Interviewer: The target is a toxin, with this sequence: MKVHPSALKHGVSQEDAAQAADWPQWIEPLDDEDDWPHRQLRLGFDTNARLLETVVLVFESGAELVIHAMPARKQFWELLP

The starting binder is an antibody Fv: VH: QVQLQESGPGLVKPSETLSLTCTVSGFSVSRYNGHWVRQAPGKGLEWLGVIDNFEFPRYNTPFTSRLTISVDTSKNQFSLKLSSVTAADTAVYYCAREDFFTLGHWGQGTLVTVSS VL: EIVLTQSPDFQSVTPKEKVTITCRASQSVEDYLHWYQQKPDQSPKLLIKHASTLQSGIPSRFSGSGSGTDFTLTINSLEAEDAATYYCQQSYSLLWTFGQGTKLEIK

What does the site look like?

Designer: Target strands supply a hydrophobic surface, including V55, L57, F59, L65, I67 and M70. Helix and loop residues add H4, P5, S6, K9 and H10, and there are further charges at D31, R39 and R73. I mark binder residues HC for heavy chain or LC for light chain, numbered sequentially along each, and leave target residues unmarked. All structures and outcomes here come from comparing computed predictions, not from measurement.

Interviewer: What does the first step, HC F100Y, do to target engagement?

Designer: Probably nothing much. This CDR-H3 phenylalanine rests against L57 and F59, and tyrosine keeps both while reaching P37. The hydroxyl seems tolerated without adding anything, so the parent sequence, our best so far, stays.

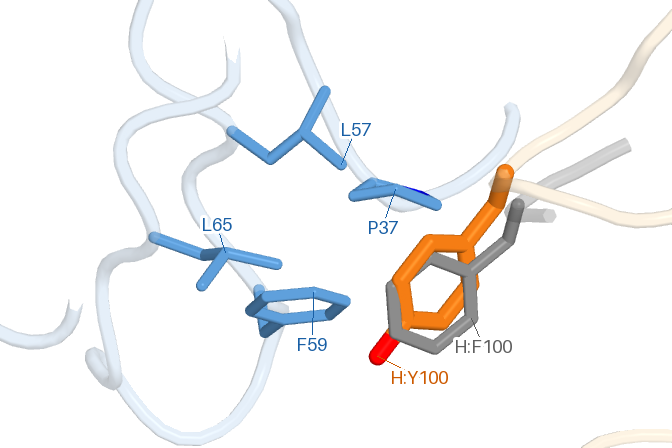
HC F100Y near target P37, L57, F59 and L65, with the old side chain gray, the new one orange and target residues blue. Dashes in these pictures mark polar contacts in a single prediction; the text goes by what most predictions agree on, which may be fewer bonds.

Interviewer: Does HC R31F/F101W make a better or a worse binder?

Designer: A much worse one, by prediction. HC R31 in CDR-H1 forms a salt bridge with D31, and HC F101 in CDR-H3 lies against H4 and I67. The variant cannot be placed reliably, so lost charge, added bulk or both could be responsible.

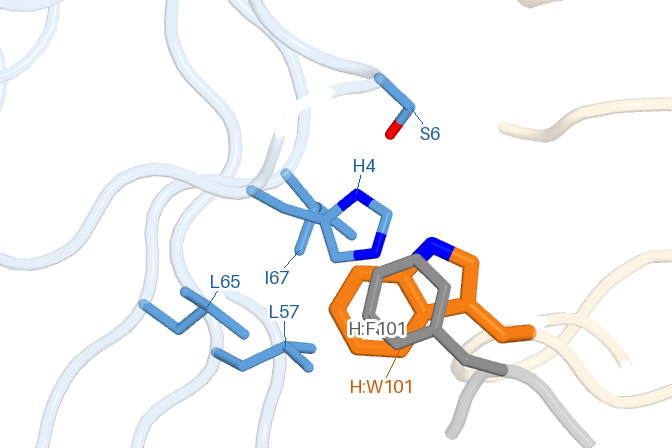
HC F101W with target H4, L57, L65 and I67.

Interviewer: Is LC Y32F a weaker or stronger partner?

Designer: Apparently neither, in the model. Either ring at this CDR-L1 position meets H4, suggesting that the hydroxyl is dispensable. A salt bridge appears between LC E30 and K2 without a net benefit, and the tyrosine stays.

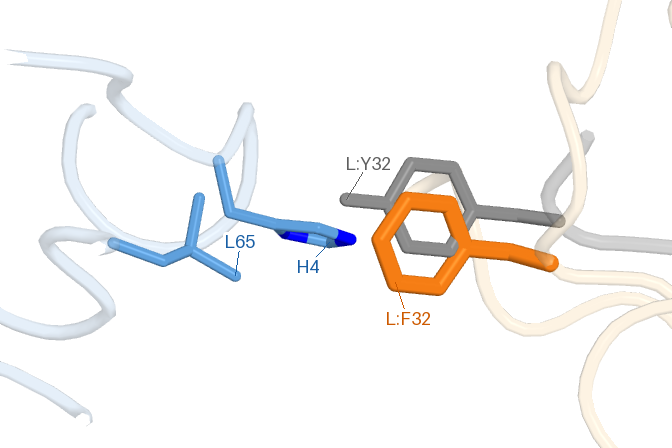
LC Y32F beside target H4 and L65.

Interviewer: Does HC F101V bind more tightly than the parent sequence?

Designer: No, predicted binding is far weaker, and no dependable pose emerges. Valine is hydrophobic too, but presumably too short to span H4 and I67 as phenylalanine does.

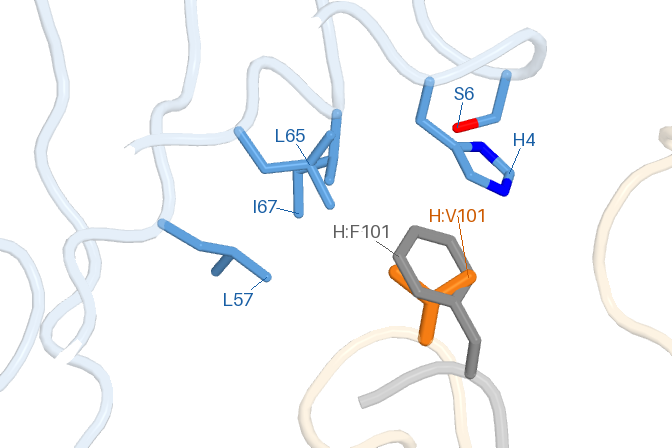
HC F101V with target H4, L57, L65 and I67.

Interviewer: Does HC R31E improve binding?

Designer: No, it is expected to bind worse. Arginine pairs with D31 and makes a backbone hydrogen bond to R39, despite their like charges. Glutamate might suit R39 but repel D31, though its placement is too uncertain to tell.

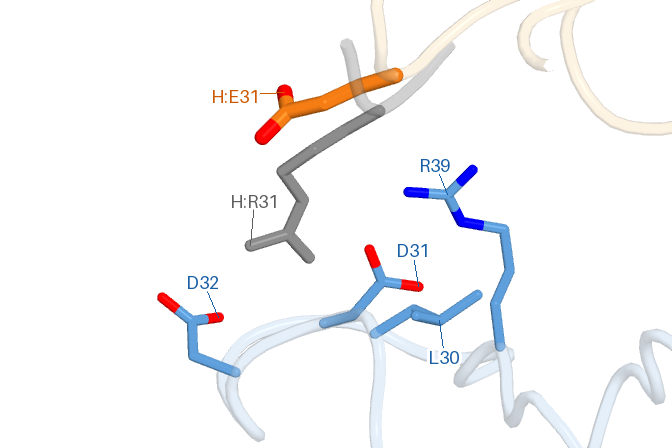
HC R31E near target L30, D31, D32 and R39.

Interviewer: Would HC R58D bind any differently?

Designer: Yes, far more strongly in the prediction. Arginine at this CDR-H2 position puts a positive charge near K9, whereas aspartate nestles against that lysine and forms a salt bridge. Turning repulsion into attraction likely explains the gain. LC Y92 also picks up a backbone hydrogen bond to H4. This becomes the parent sequence.

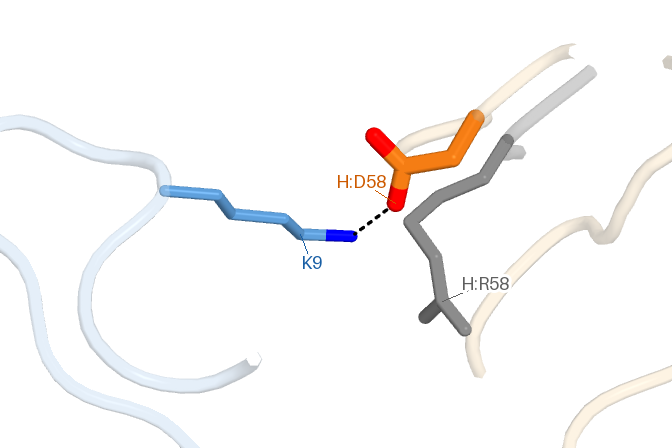
HC R58D beside target K9.

Interviewer: Predict the consequence of LC Y92D for engagement.

Designer: Probably much weaker engagement. The CDR-L3 tyrosine covers P5 and makes that backbone bond to H4, while aspartate only grazes both residues. Aromatic rings stack well on proline, and losing this one may also loosen the backbone contact.

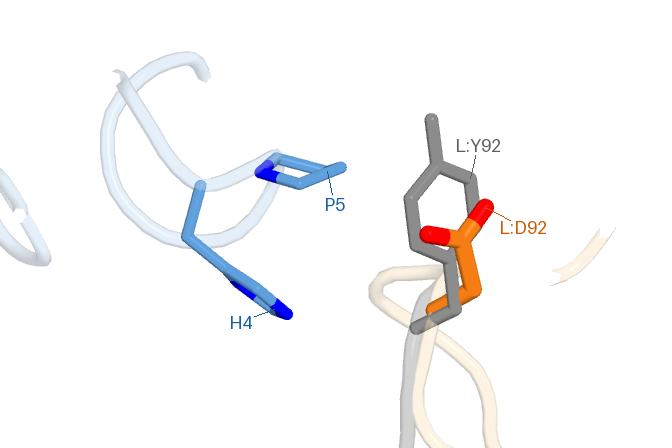
LC Y92D beside target H4 and P5.

Interviewer: Is the binder better or worse with HC N53T?

Designer: Better, as modelled, and the substitution is carried forward. The CDR-H2 asparagine has no consistent target contact, and threonine merely brushes R39, so the contacts do not explain the gain.

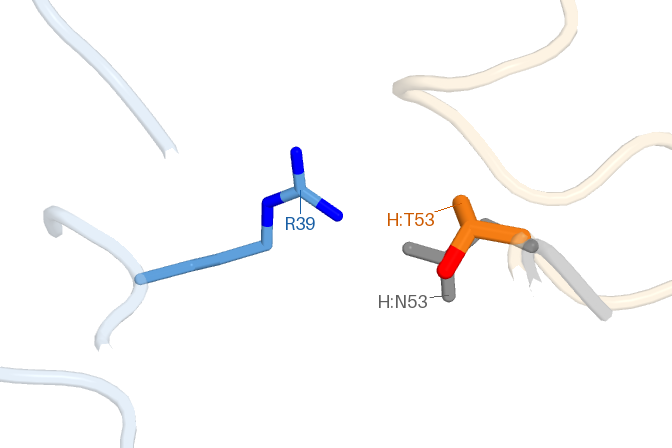
HC N53T near target R39.

Interviewer: Is HC F100G/F101T a stronger or weaker partner?

Designer: Much weaker, the prediction suggests. The two rings cover H4, L57, F59, L65 and I67 between them, while their small replacements hardly reach the surface. The binder shifts, HC F54 leaves V55, and HC R31 trades D31 for E28. Lost hydrophobic burial is a plausible cause, but neither substitution can be singled out.

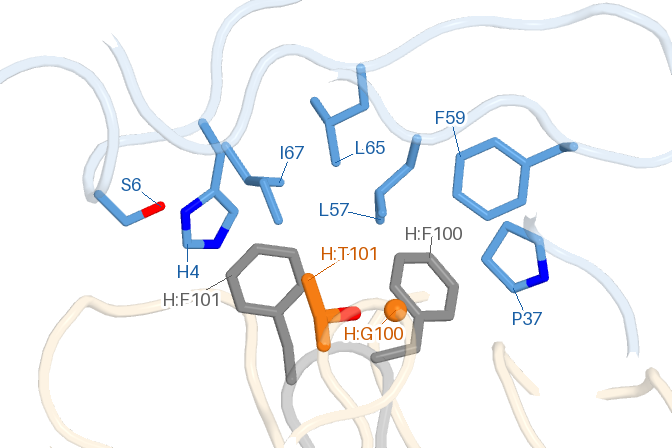
HC F100G/F101T with target H4, P37, L57, F59, L65 and I67.

Interviewer: Does HC F101Q give tighter binding?

Designer: No, computed binding is far weaker, with no trustworthy pose. Phenylalanine sits against H4, L65 and I67, and a flexible polar amide is probably a poor match for that largely nonpolar patch.

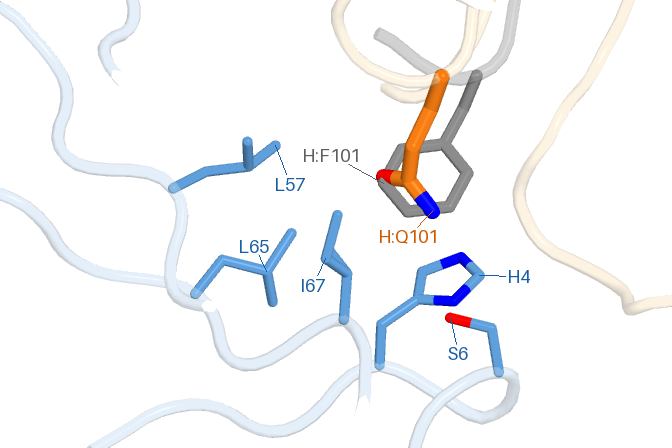
HC F101Q with target H4, L57, L65 and I67.

Interviewer: Does the combination HC T53E/F101Q help binding?

Designer: No, it is predicted to bind much worse. Glutamine hydrogen-bonds to H4 and touches I67 but lacks the ring's contact with L65. Glutamate skims V55, H68 and R73 instead of R39. The pose moves, and HC R31 loses its salt bridge to D31. The new hydrogen bond apparently cannot make up for what is lost.

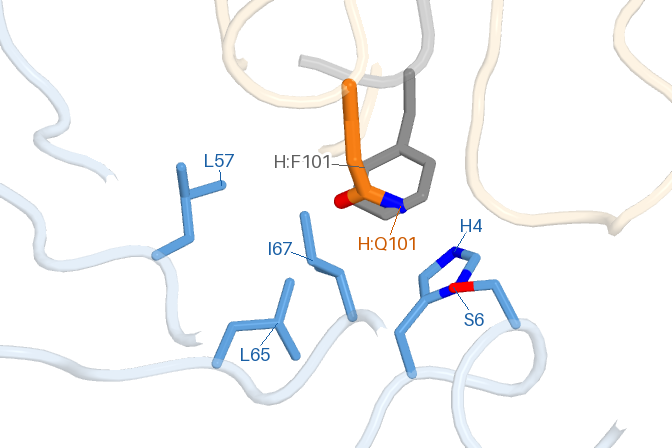
HC F101Q in the double variant, with target H4, L57, L65 and I67.

Interviewer: Would LC L94A change the binding?

Designer: Yes, the model has it binding far more weakly. This CDR-L3 leucine contacts S6 and K9, whereas alanine reaches only S6. Leucine may shelter the hydrocarbon part of the lysine. New contacts elsewhere, including HC F54 against F76, do not compensate.

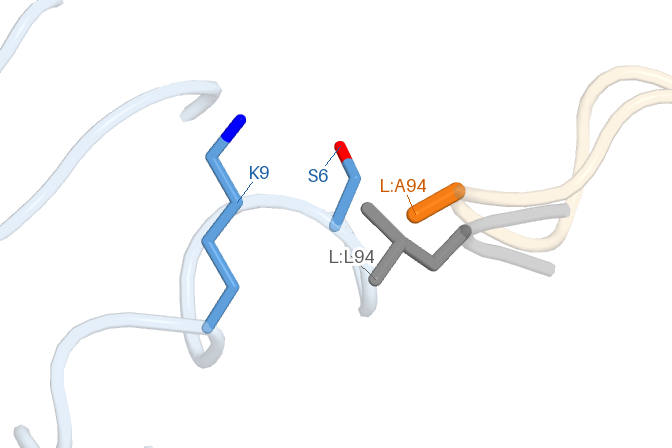
LC L94A beside target S6 and K9.

Interviewer: What do you predict for the next step, HC V29I/F100V?

Designer: Probably stronger engagement, and both substitutions join the parent sequence. HC position 29 in CDR-H1 makes no lasting target contact with either side chain. Valine at HC position 100 keeps F59 and exchanges L57 for P37. It may fit better, or isoleucine may support CDR-H1 from within, but this step cannot separate the two.

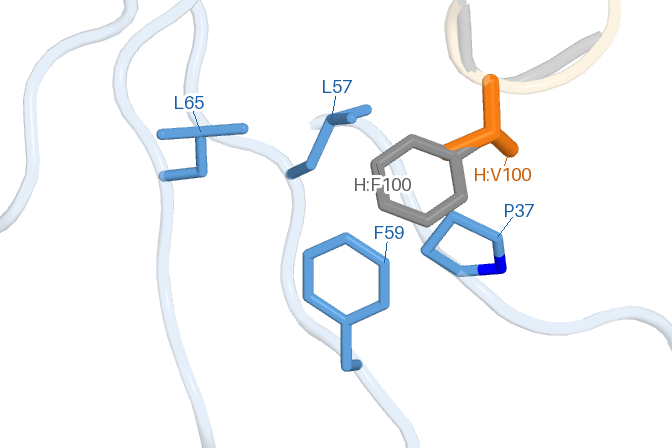
HC F100V with target P37, L57, F59 and L65.

Interviewer: Does LC Y32L/L94T make a better or a worse binder?

Designer: A far worse one, by prediction. Leucine scarcely meets H4, where the tyrosine ring rests, and threonine contacts P5 and S6 but gives up K9. HC D58 also loses its packing against K9, and HC V100 comes off F59. Either substitution could contribute, although the lost lysine contact echoes LC L94A.

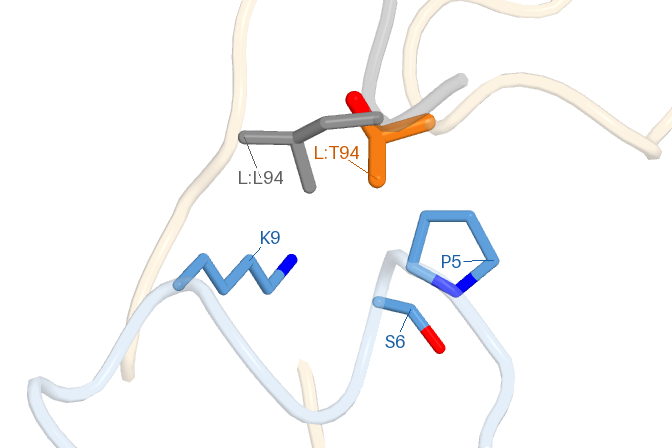
LC L94T near target P5, S6 and K9.

Interviewer: Is HC F101W on its own a weaker or stronger partner?

Designer: Much weaker, it appears from the model, which finds no convincing pose. Tryptophan is aromatic, but may be too large for the space phenylalanine fills among H4, L65 and I67. Together with valine and glutamine, it suggests that both size and polarity matter here.

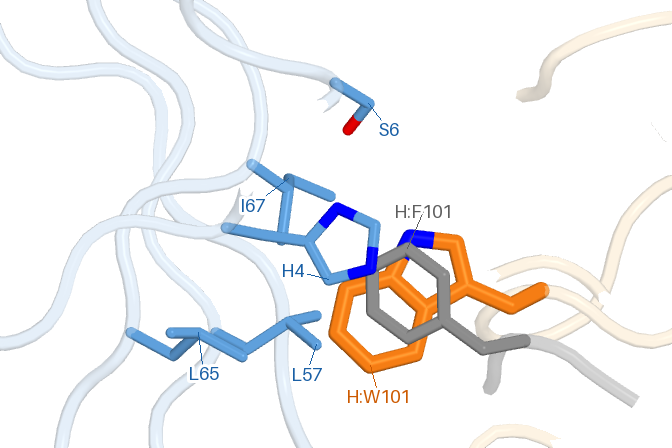
HC F101W with target H4, L57, L65 and I67.

Interviewer: Does HC D58Y bind more tightly than the parent sequence?

Designer: No, predicted binding is far weaker. The salt bridge and packing with K9 disappear, and tyrosine finds no stable partner. Since a neutral ring also fares poorly, aspartate's advantage seems to include real attraction as well as relief from arginine's charge.

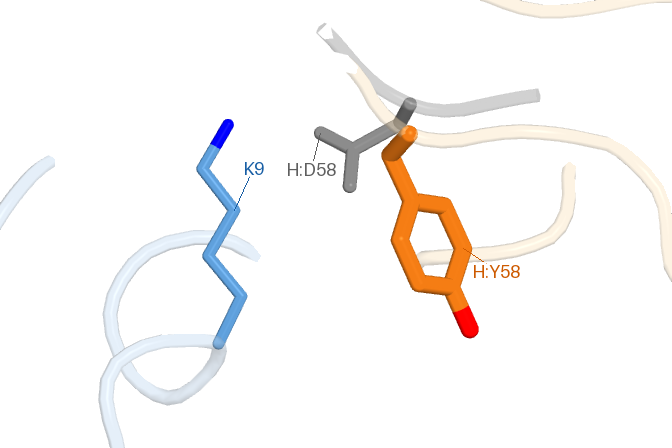
HC D58Y near target K9.

Interviewer: Does HC T53S/F54M improve binding?

Designer: No, modelled binding stays about the same, so neither substitution is kept. Serine brushes R39 as threonine does. Methionine retains the CDR-H2 phenylalanine's contacts with V55 and H68, and reaches F76 instead of R73. A flexible hydrophobic chain seems able to replace this ring, at least in this pairing.

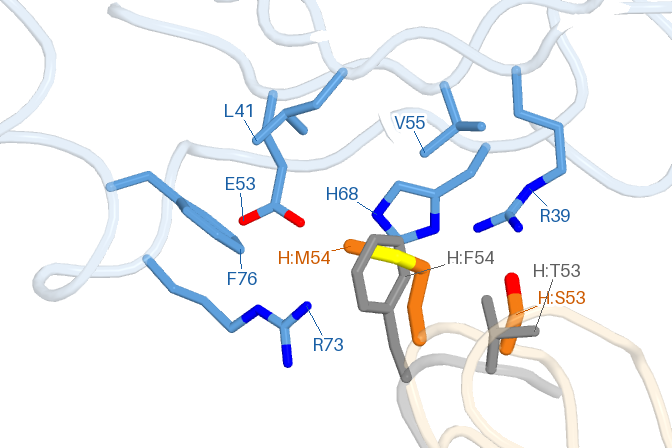
HC T53S/F54M with target R39, V55, H68, R73 and F76.

Interviewer: Would HC R31P bind any differently?

Designer: Yes, it is expected to bind far more weakly, and the contacts do not explain why. In this parent sequence arginine merely sits near the like-charged R39, with no salt bridge to D31, while proline lies against L30 and D31. Proline restricts the backbone and lacks an amide hydrogen, so it may distort CDR-H1.

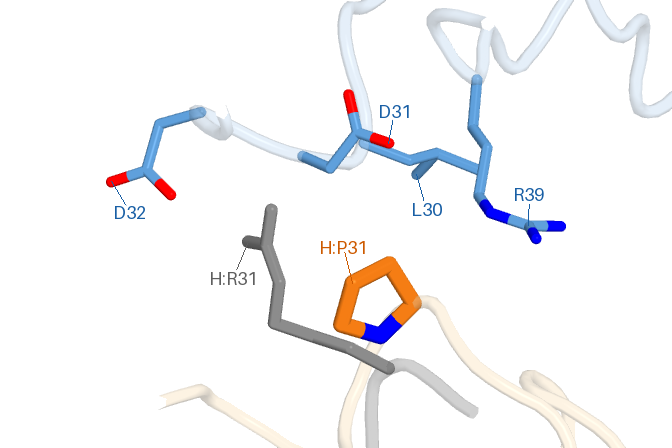
HC R31P near target L30, D31, D32 and R39.

Interviewer: Which design ranks highest overall?

Designer: The one carrying HC V29I/N53T/R58D/F100V, with the light chain unchanged. It is predicted to bind far better than the start, with a confidently modelled interface.

Its sequence is: VH: QVQLQESGPGLVKPSETLSLTCTVSGFSISRYNGHWVRQAPGKGLEWLGVIDTFEFPDYNTPFTSRLTISVDTSKNQFSLKLSSVTAADTAVYYCAREDVFTLGHWGQGTLVTVSS VL: EIVLTQSPDFQSVTPKEKVTITCRASQSVEDYLHWYQQKPDQSPKLLIKHASTLQSGIPSRFSGSGSGTDFTLTINSLEAEDAATYYCQQSYSLLWTFGQGTKLEIK

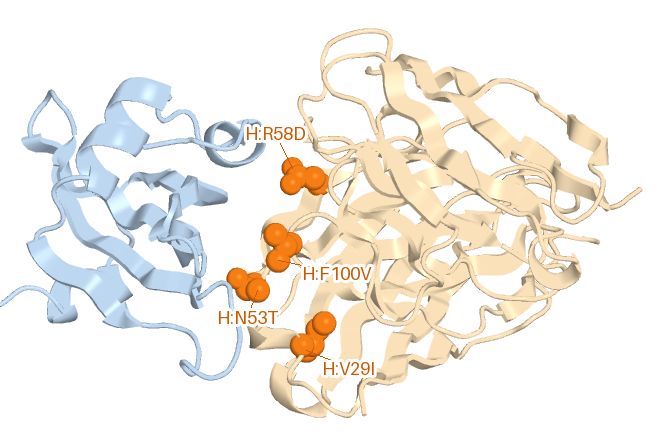
The final complex, with the target pale blue, the binder pale orange and side chains that differ from the start as orange spheres.

Interviewer: What does this target want from a binder?

Designer: The predictions favor acidic partners for K9, namely aspartate at HC position 58 alongside HC D52, with LC L94 resting against the same lysine. They favor phenylalanine at HC position 101 against H4, L65 and I67, and LC Y92 over P5. H4 also takes backbone hydrogen bonds from LC S91 and LC Y92, and either tyrosine or phenylalanine at LC position 32. HC F54 and HC F56 provide hydrophobic cover around V55 and M70.

There appears to be more latitude at HC position 100, which accepts a ring or, alongside HC I29, valine. Threonine is preferred to asparagine at HC position 53, and arginine is best kept at HC position 31, although the contacts leave both preferences unclear. The predictions argue against a positive charge or tyrosine at HC position 58, shorter side chains at LC positions 92 and 94, glutamate or proline at HC position 31, and smaller, larger or polar replacements for HC F101.